Substitutions in a minibinder against a ribonuclease P protein

The target is the ribonuclease P protein component from Micrococcales.

Target sequence: MVVVQMRTHSMTDPGPTRVGFVVSKAVGDAVTRNRVKRILRHAVAARLSQIGEGQDIVIRALPSASHGVSTTGSRRLRAEVDTLLDRVCESSPSRPSPLVSR

Starting binder sequence: PPPIAAAPGFREYRRGGVPIYEFDLSDDNYPGMTDEEMLDAIAREFPRPADFIAFVRDIVRAAQ

The two are predicted to dock like this:
């Protein structure tokens, strides 16, 4: 239902991490797209302490993310986003950074 | 097509000190445009952060 893509800034001068959400017309109407965006916001907010500095992370909603308007689809979409974000956090050369203290 | 009142579909905010950029790419806001053309229009109105928007555009282009 989503794709997560990441690139890392320079290790010698890593800027702040930036997160992007991309939700296209293929996802559905405005109600559907707003629901998908809300799910993405919550998934990222839950992982801010795990995201290191110096990364650009883009989460792109696929057309099947439209299933996220139902209760079951919403739970599946959130679980998929969580899994993909875990992979990004594990595979990236992140420093331990207390993002919460900033 | 309705006039573009601001940067429709684009939103910049922070969560826990992290900048977040939303790209809601729909025909309602950008009639007759591809996702890539919509991103170009957003970049013209909000030239910051141009490098991040270029990254998003490359991702959308490669998804074709």
């Amino acid at each position: 239902m989503v794709v997560v893509q990441m690139r890392t800034h320079s290790m010698t001068d890593p800027g702040p991490t930036r997160v992007g959400f991309v939700v296209s017309k293929a996802v559905g109407d405005a109600v559907t797209r707003n629901r998908v965006k809300r799910i993405l916001r919550h998934a990222v907010a839950a992982r801010l302490s795990q995201i290191g500095e110096g990364q650009d992370i883009v989460i792109r909603a696929l057309p099947s993310a439209s299933h996220g308007v139902s209760t079951t689809g919403s739970r599946r979409l959130r679980a998929e986003v969580d899994t993909l974000l875990d992979r990004v956090c594990e595979s990236s050369p992140s420093r331990p950074s207390p993002l919460v203290s900033r | 097509p309705p006039p573009i009142a601001a940067a429709p579909g684009f939103r910049e905010y922070r969560r826990g000190g992290v900048p977040i950029y939303e790209f809601d790419l729909s025909d309602d806001n950008y009639p007759g445009m591809t996702d890539e053309e919509m991103l170009d229009a957003i970049a013209r109105e909000f030239p910051r952060p141009a490098d991040f928007i270029a990254f998003v555009r490359d991702i959308v282009r490669a998804a074709q």

All structures and effects described here come from computer prediction, and no binding was measured.

The first candidate combines Arg48Val, in a binder loop, with Phe55Trp, in its second helix. Predicted affinity is higher, and this becomes the current lead. Position 48 has no lasting contact with the target before or after. Phe55 lies against the target's Arg7, Asp56 and Val58, and the larger tryptophan ring also reaches Gln5 and Met6. That wider coverage is a plausible source of the gain, although the substitutions are not tested separately.

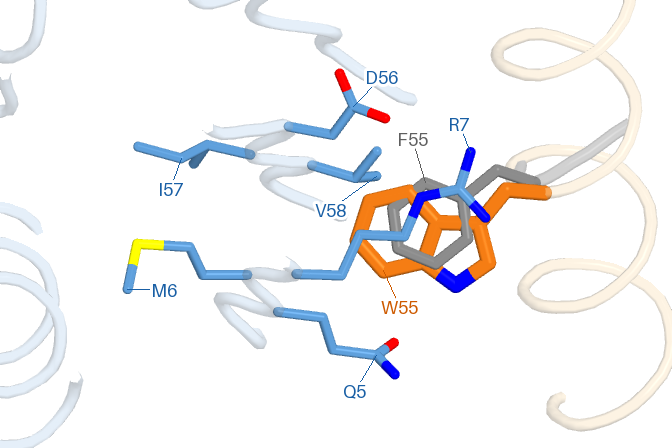
Phe55Trp near target Gln5, Met6, Arg7, Asp56 and Val58, with the old side chain gray, the new one orange and target residues blue. Here and below, any dashes link polar atoms that lie close in one sampled model; some don't hold up in repeat predictions, and the text doesn't count them.

Ile20Val, in the binder's third strand, leaves predicted binding about the same, so the current lead stays. Isoleucine rests on the target's Phe21, and valine keeps that contact while also touching Val19. Both are branched, nonpolar residues suited to a strand, and the missing carbon seems to matter little.

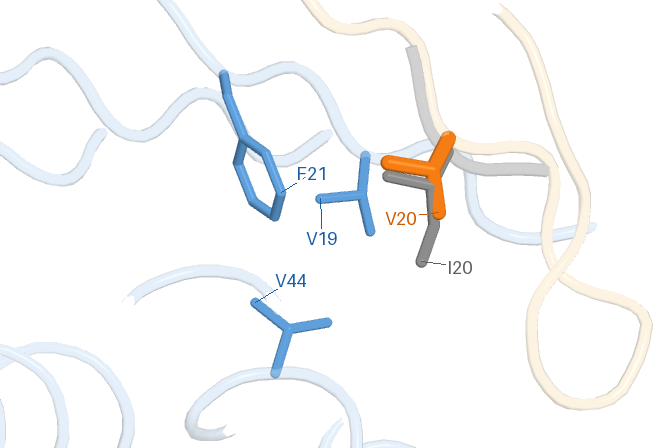
Ile20Val beside target Val19, Phe21 and Val44.

With Pro19Phe, in the same strand, predicted binding is stronger, and the substitution is carried forward. Proline already forms a backbone hydrogen bond with the target's Val19. Phenylalanine keeps it, adds backbone bonding to Thr17 and lays its ring against Pro16. Proline lacks an amide hydrogen to donate, so replacing it probably lets the binder and target strands pair over a longer stretch.

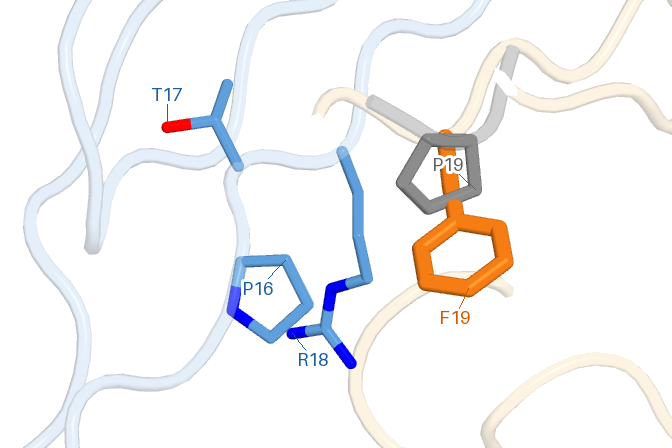
Pro19Phe beside target Pro16, Thr17 and Arg18.

Further along that strand, Glu22Arg makes predicted affinity much lower and is dropped. Glutamate sits against the target's Phe21 and forms a salt bridge with Arg41. Arginine still meets Phe21, but brings a positive charge close to the target's Lys37 and Arg41. Repulsion where there had been attraction is the likely cause.

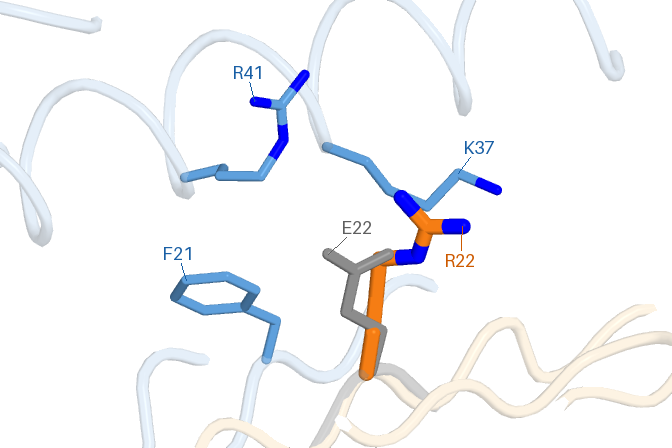
Glu22Arg among target Phe21, Lys37 and Arg41.

Predicted binding is essentially unchanged by Asp27Ala, in the loop after the third strand, and the current lead keeps its aspartate. That residue forms a salt bridge with the target's Lys25, which alanine only grazes. The pair appears dispensable, perhaps because surrounding water competes well for both charges.

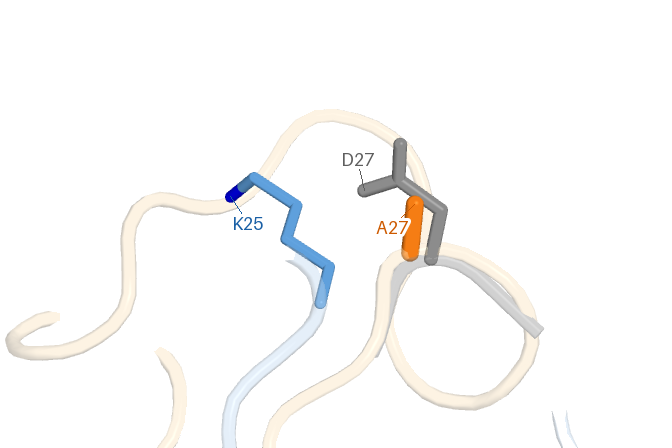
Asp27Ala next to target Lys25.

Trp55Gln, in the second helix, gives weaker predicted binding, so tryptophan stays. Its ring spans the target's Gln5, Met6, Arg7, Asp56, Ile57 and Val58, whereas glutamine reaches only Arg7 and Val58. The backbone of binder Asp51 also loses its hydrogen bond to target Arg7. A broad, flat side chain seems to cover these target strands better than a slender polar one.

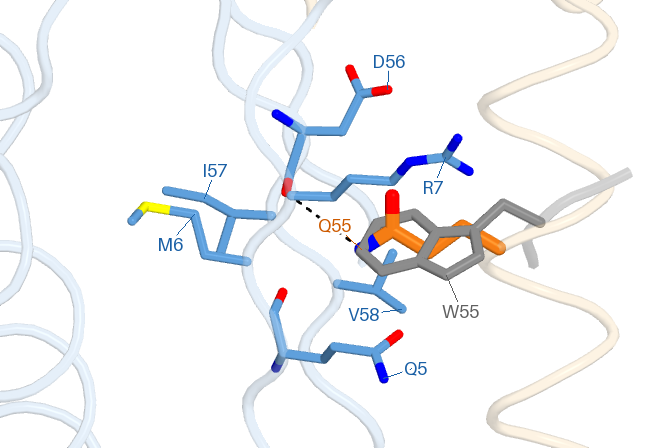
Trp55Gln facing target Gln5, Met6, Arg7, Asp56, Ile57 and Val58.

The next candidate pairs Leu25Ile, in the third strand, with Phe52His, in the second helix. Predicted affinity is far lower, and neither is kept. Isoleucine preserves leucine's backbone bonds to the target's Val23 and Lys25 and its contact with Ser24. Phe52 covers the target's Arg18, Gly20, Asp56 and Val58, while histidine retains Arg18 and hydrogen bonds to Asp56 but leaves the others. This lost nonpolar contact is the likelier explanation, though Leu25Ile may contribute.

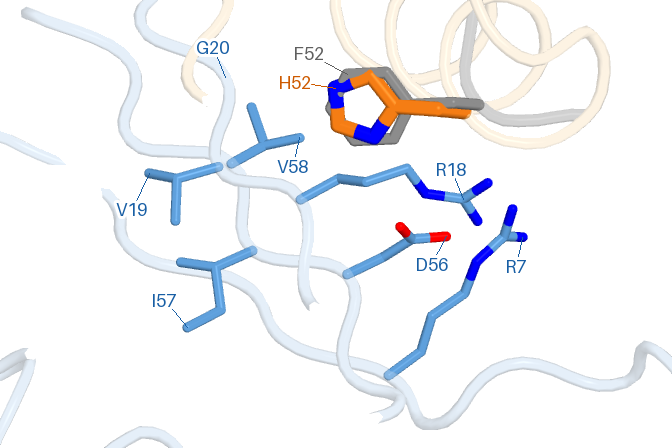
Phe52His near target Arg18, Gly20, Asp56 and Val58.

Phe52Val, made alone, also leaves predicted binding much weaker and is set aside. Of the target residues beneath the phenylalanine, valine reaches only Arg18. Glycine has no side chain, so the target's Gly20 offers a flat spot that a ring can cover. Taken with the histidine candidate, this suggests that position 52 needs both size and nonpolar character.

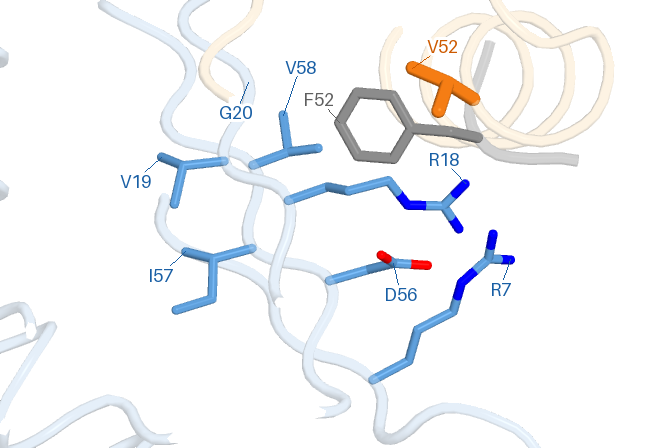
Phe52Val near target Arg18, Gly20, Asp56 and Val58.

When Arg15Val, in the second strand, accompanies Ile20Thr, in the third, predicted affinity is lower and the current lead stands. Arg15 stretches across Ala45 and Leu48 on a target helix, and valine touches only Leu48. Threonine still meets the target's Phe21, but places a hydroxyl against a nonpolar ring. Since the similarly sized valine was tolerated at position 20, polarity may be the cost, but the two effects cannot be separated.

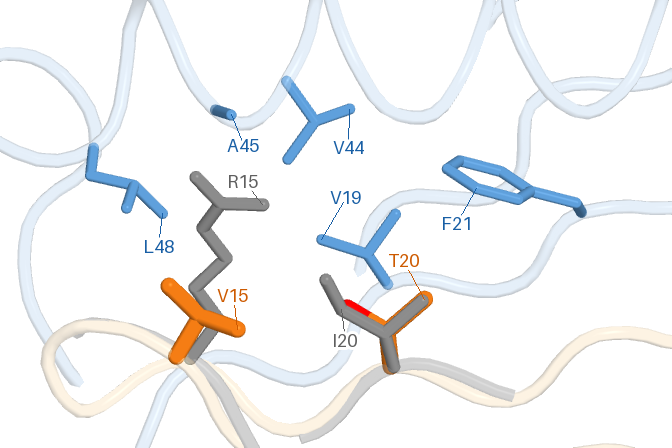
Arg15Val and Ile20Thr near target Val19, Phe21, Val44, Ala45 and Leu48.

Asp35Lys, in the binder's first helix, yields higher predicted affinity and joins the current lead. Aspartate and lysine alike only brush the target's Ser24, and binder Leu25 loses its contact with that serine. The contacts do not explain the improvement.

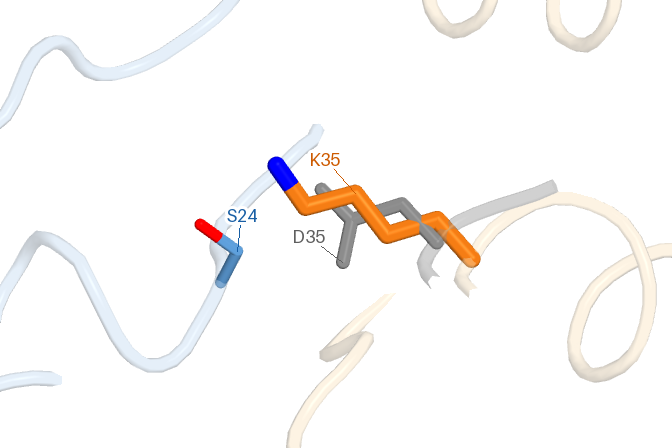
Asp35Lys near target Ser24.

Val18Glu and Phe23Gly, both in the third strand, together make predicted binding far weaker and are discarded. Val18 nestles against the target's Thr17, Val19 and Leu48, whereas glutamate finds no stable partner. Phe23 pairs through its backbone with the target's Phe21 and Val23, while glycine merely skims Lys37. Binder Phe19 and Tyr21 lose backbone bonds too, so much of the strand pairing comes apart. A charge at a nonpolar site or a flexible glycine within a strand could each be responsible.

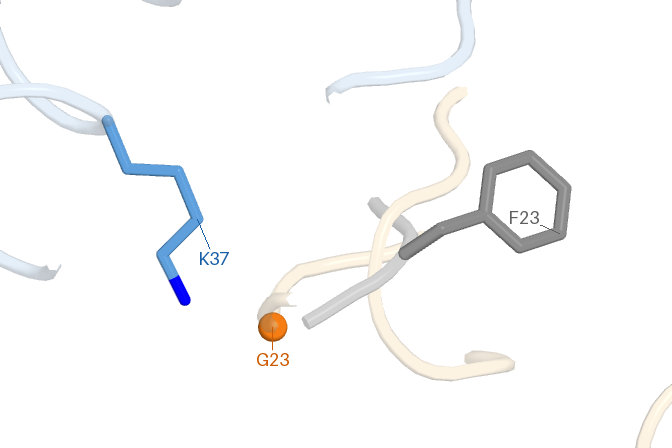
Phe23Gly near target Lys37, with the old binder laid onto the new pose.

Predicted affinity is lower with Leu25Glu, at the end of that strand, so leucine remains. Glutamate keeps the backbone bond to the target's Val23 and adds contacts with Ser24, Lys25 and Arg33. However, binder Ser26 no longer rests against target Lys25 and Arg33, nor binder Glu22 against target Arg41. The new contacts may come at the expense of the surrounding fit.

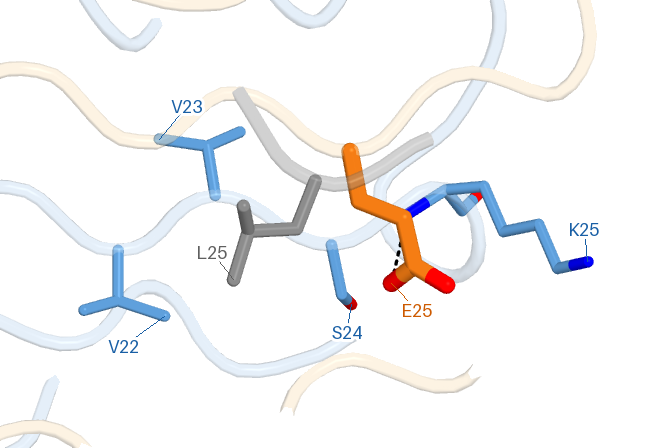
Leu25Glu beside target Val22, Val23, Ser24 and Lys25.

Arg15Glu, in the second strand, has no appreciable effect on predicted binding and is not adopted. Glutamate keeps arginine's contact with the target's Leu48 but loses Ala45. These neighbours are nonpolar, which may be why reversing the charge matters so little.

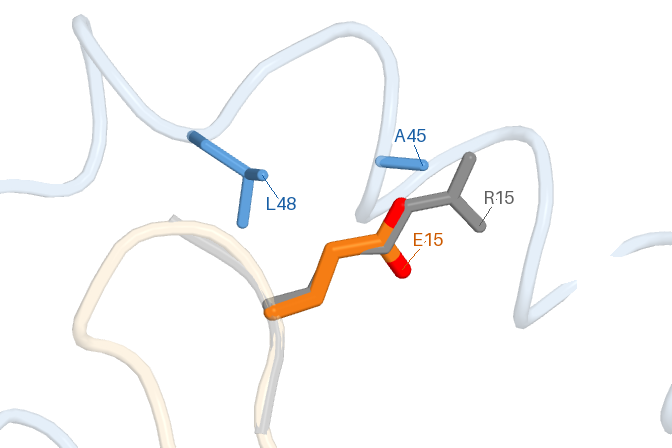
Arg15Glu beside target Ala45 and Leu48.

For Glu22Gln, in the third strand, predicted affinity holds about level, and glutamate is retained. Glutamine stays against the target's Phe21, touches Lys37 and replaces the salt bridge to Arg41 with a hydrogen bond. A neutral polar group therefore seems sufficient, which suggests that Glu22Arg suffered more from adding a positive charge than from removing a negative one.

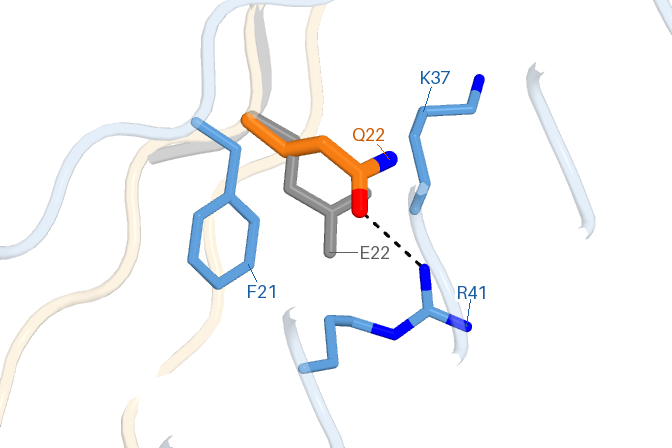
Glu22Gln among target Phe21, Lys37 and Arg41.

Ser26Trp, in the loop that follows, results in weaker predicted binding and is left out. Serine touches the target's Lys25 and Arg33 and hydrogen bonds to the latter. Tryptophan only leans on Arg33, and binder Asp28 loses its salt bridge to that arginine. The bulky ring probably disturbs a polar network that a small hydroxyl side chain fits.

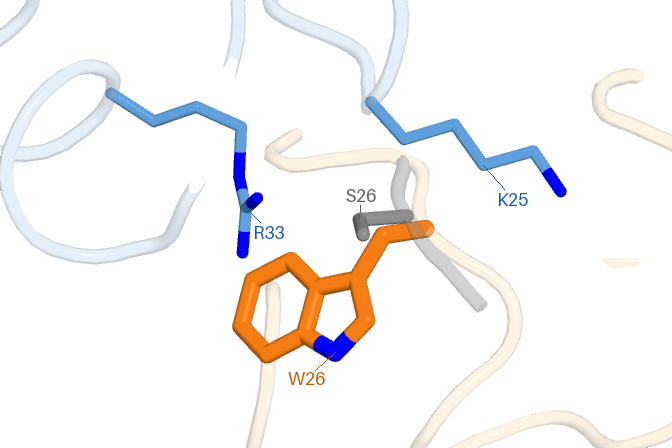
Ser26Trp beside target Lys25 and Arg33.

Another candidate joins Tyr13Ile, in the second strand, to Asp24Asn, in the third. Its predicted affinity is lower, leaving the current lead in place. Isoleucine contacts the target's Arg41, as tyrosine does. Asp24 forms salt bridges with the target's Arg33 and Lys37, while neutral asparagine offers only a hydrogen bond to Arg33. Losing this charge pairing is a reasonable explanation, though losing the tyrosine ring could also count.

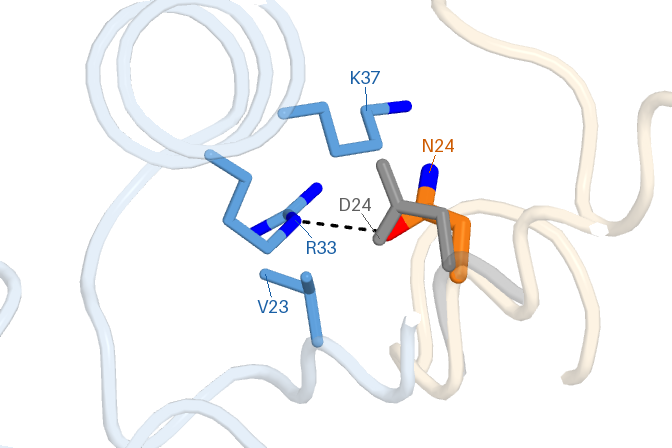
Asp24Asn near target Val23, Arg33 and Lys37.

Combining Arg15Glu, in the second strand, with Phe23Leu, in the third, makes predicted binding much weaker, and neither is carried forward. Here Glu15 touches the target's Ala45 and Leu48, as arginine does, and Leu23 keeps the backbone bonds to the target's Phe21 and Val23. Because Arg15Glu alone made little difference, Phe23Leu is the probable cause. The contacts do not show why, though the ring might help hold the binder's own strand in position.

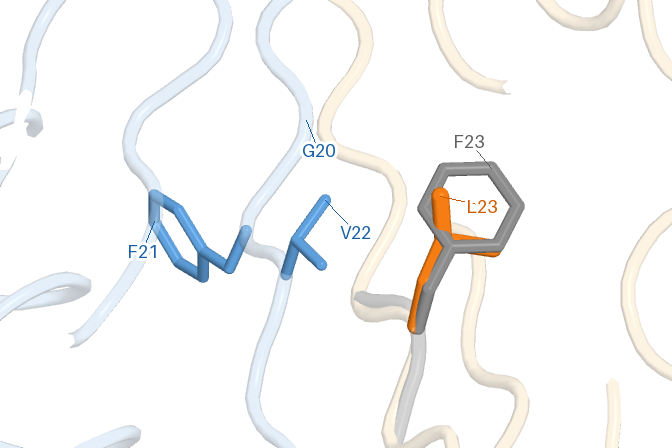
Phe23Leu beside target Gly20, Phe21 and Val22.

With Ile59Thr, in the second helix, predicted affinity is lower, so isoleucine stays. Both residues touch the target's Gln5 and Val58, but with threonine present, binder Phe52 no longer reaches Val58. The smaller, more polar side chain may loosen the nonpolar cluster around that valine.

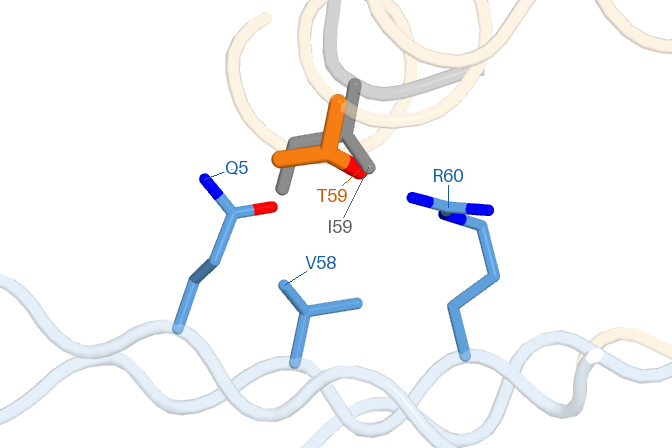
Ile59Thr near target Gln5, Val58 and Arg60.

The best design overall carries Pro19Phe, Asp35Lys, Arg48Val and Phe55Trp. Its predicted binding is far stronger than that of the starting binder, and its interface is modelled with confidence.

Final binder sequence: PPPIAAAPGFREYRRGGVFIYEFDLSDDNYPGMTKEEMLDAIAREFPVPADFIAWVRDIVRAAQ

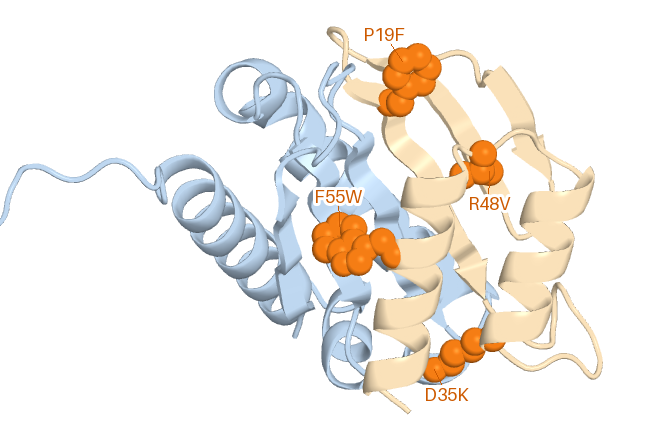
The whole final complex, with the target pale blue, the binder pale orange and side chains that differ from the start shown as orange spheres.

Against this target, the predictions favor a binder strand, positions 18 to 25, that pairs with the target's backbone from Thr17 to Val23. Within it they favor phenylalanine over proline at 19, phenylalanine at 23 and leucine over glutamate at 25. Nonpolar side chains appear to suit 18 and 20, although the polar alternatives were tried only alongside other substitutions.

The predictions also favor a helix that covers the target's strands around Gly20 and Val58 with large nonpolar side chains: phenylalanine at 52, tryptophan at 55 and isoleucine at 59. Smaller or more polar replacements there are best avoided.

Facing the target's Arg33, Lys37 and Arg41, the favored binder residues are glutamate or glutamine at 22, probably aspartate at 24, and a small polar residue such as serine at 26. Positive charge at 22 and bulk at 26 weaken predicted binding. Binder positions 15 and 27 tolerate a change of charge, while lysine is favored at 35 for reasons the contacts leave open.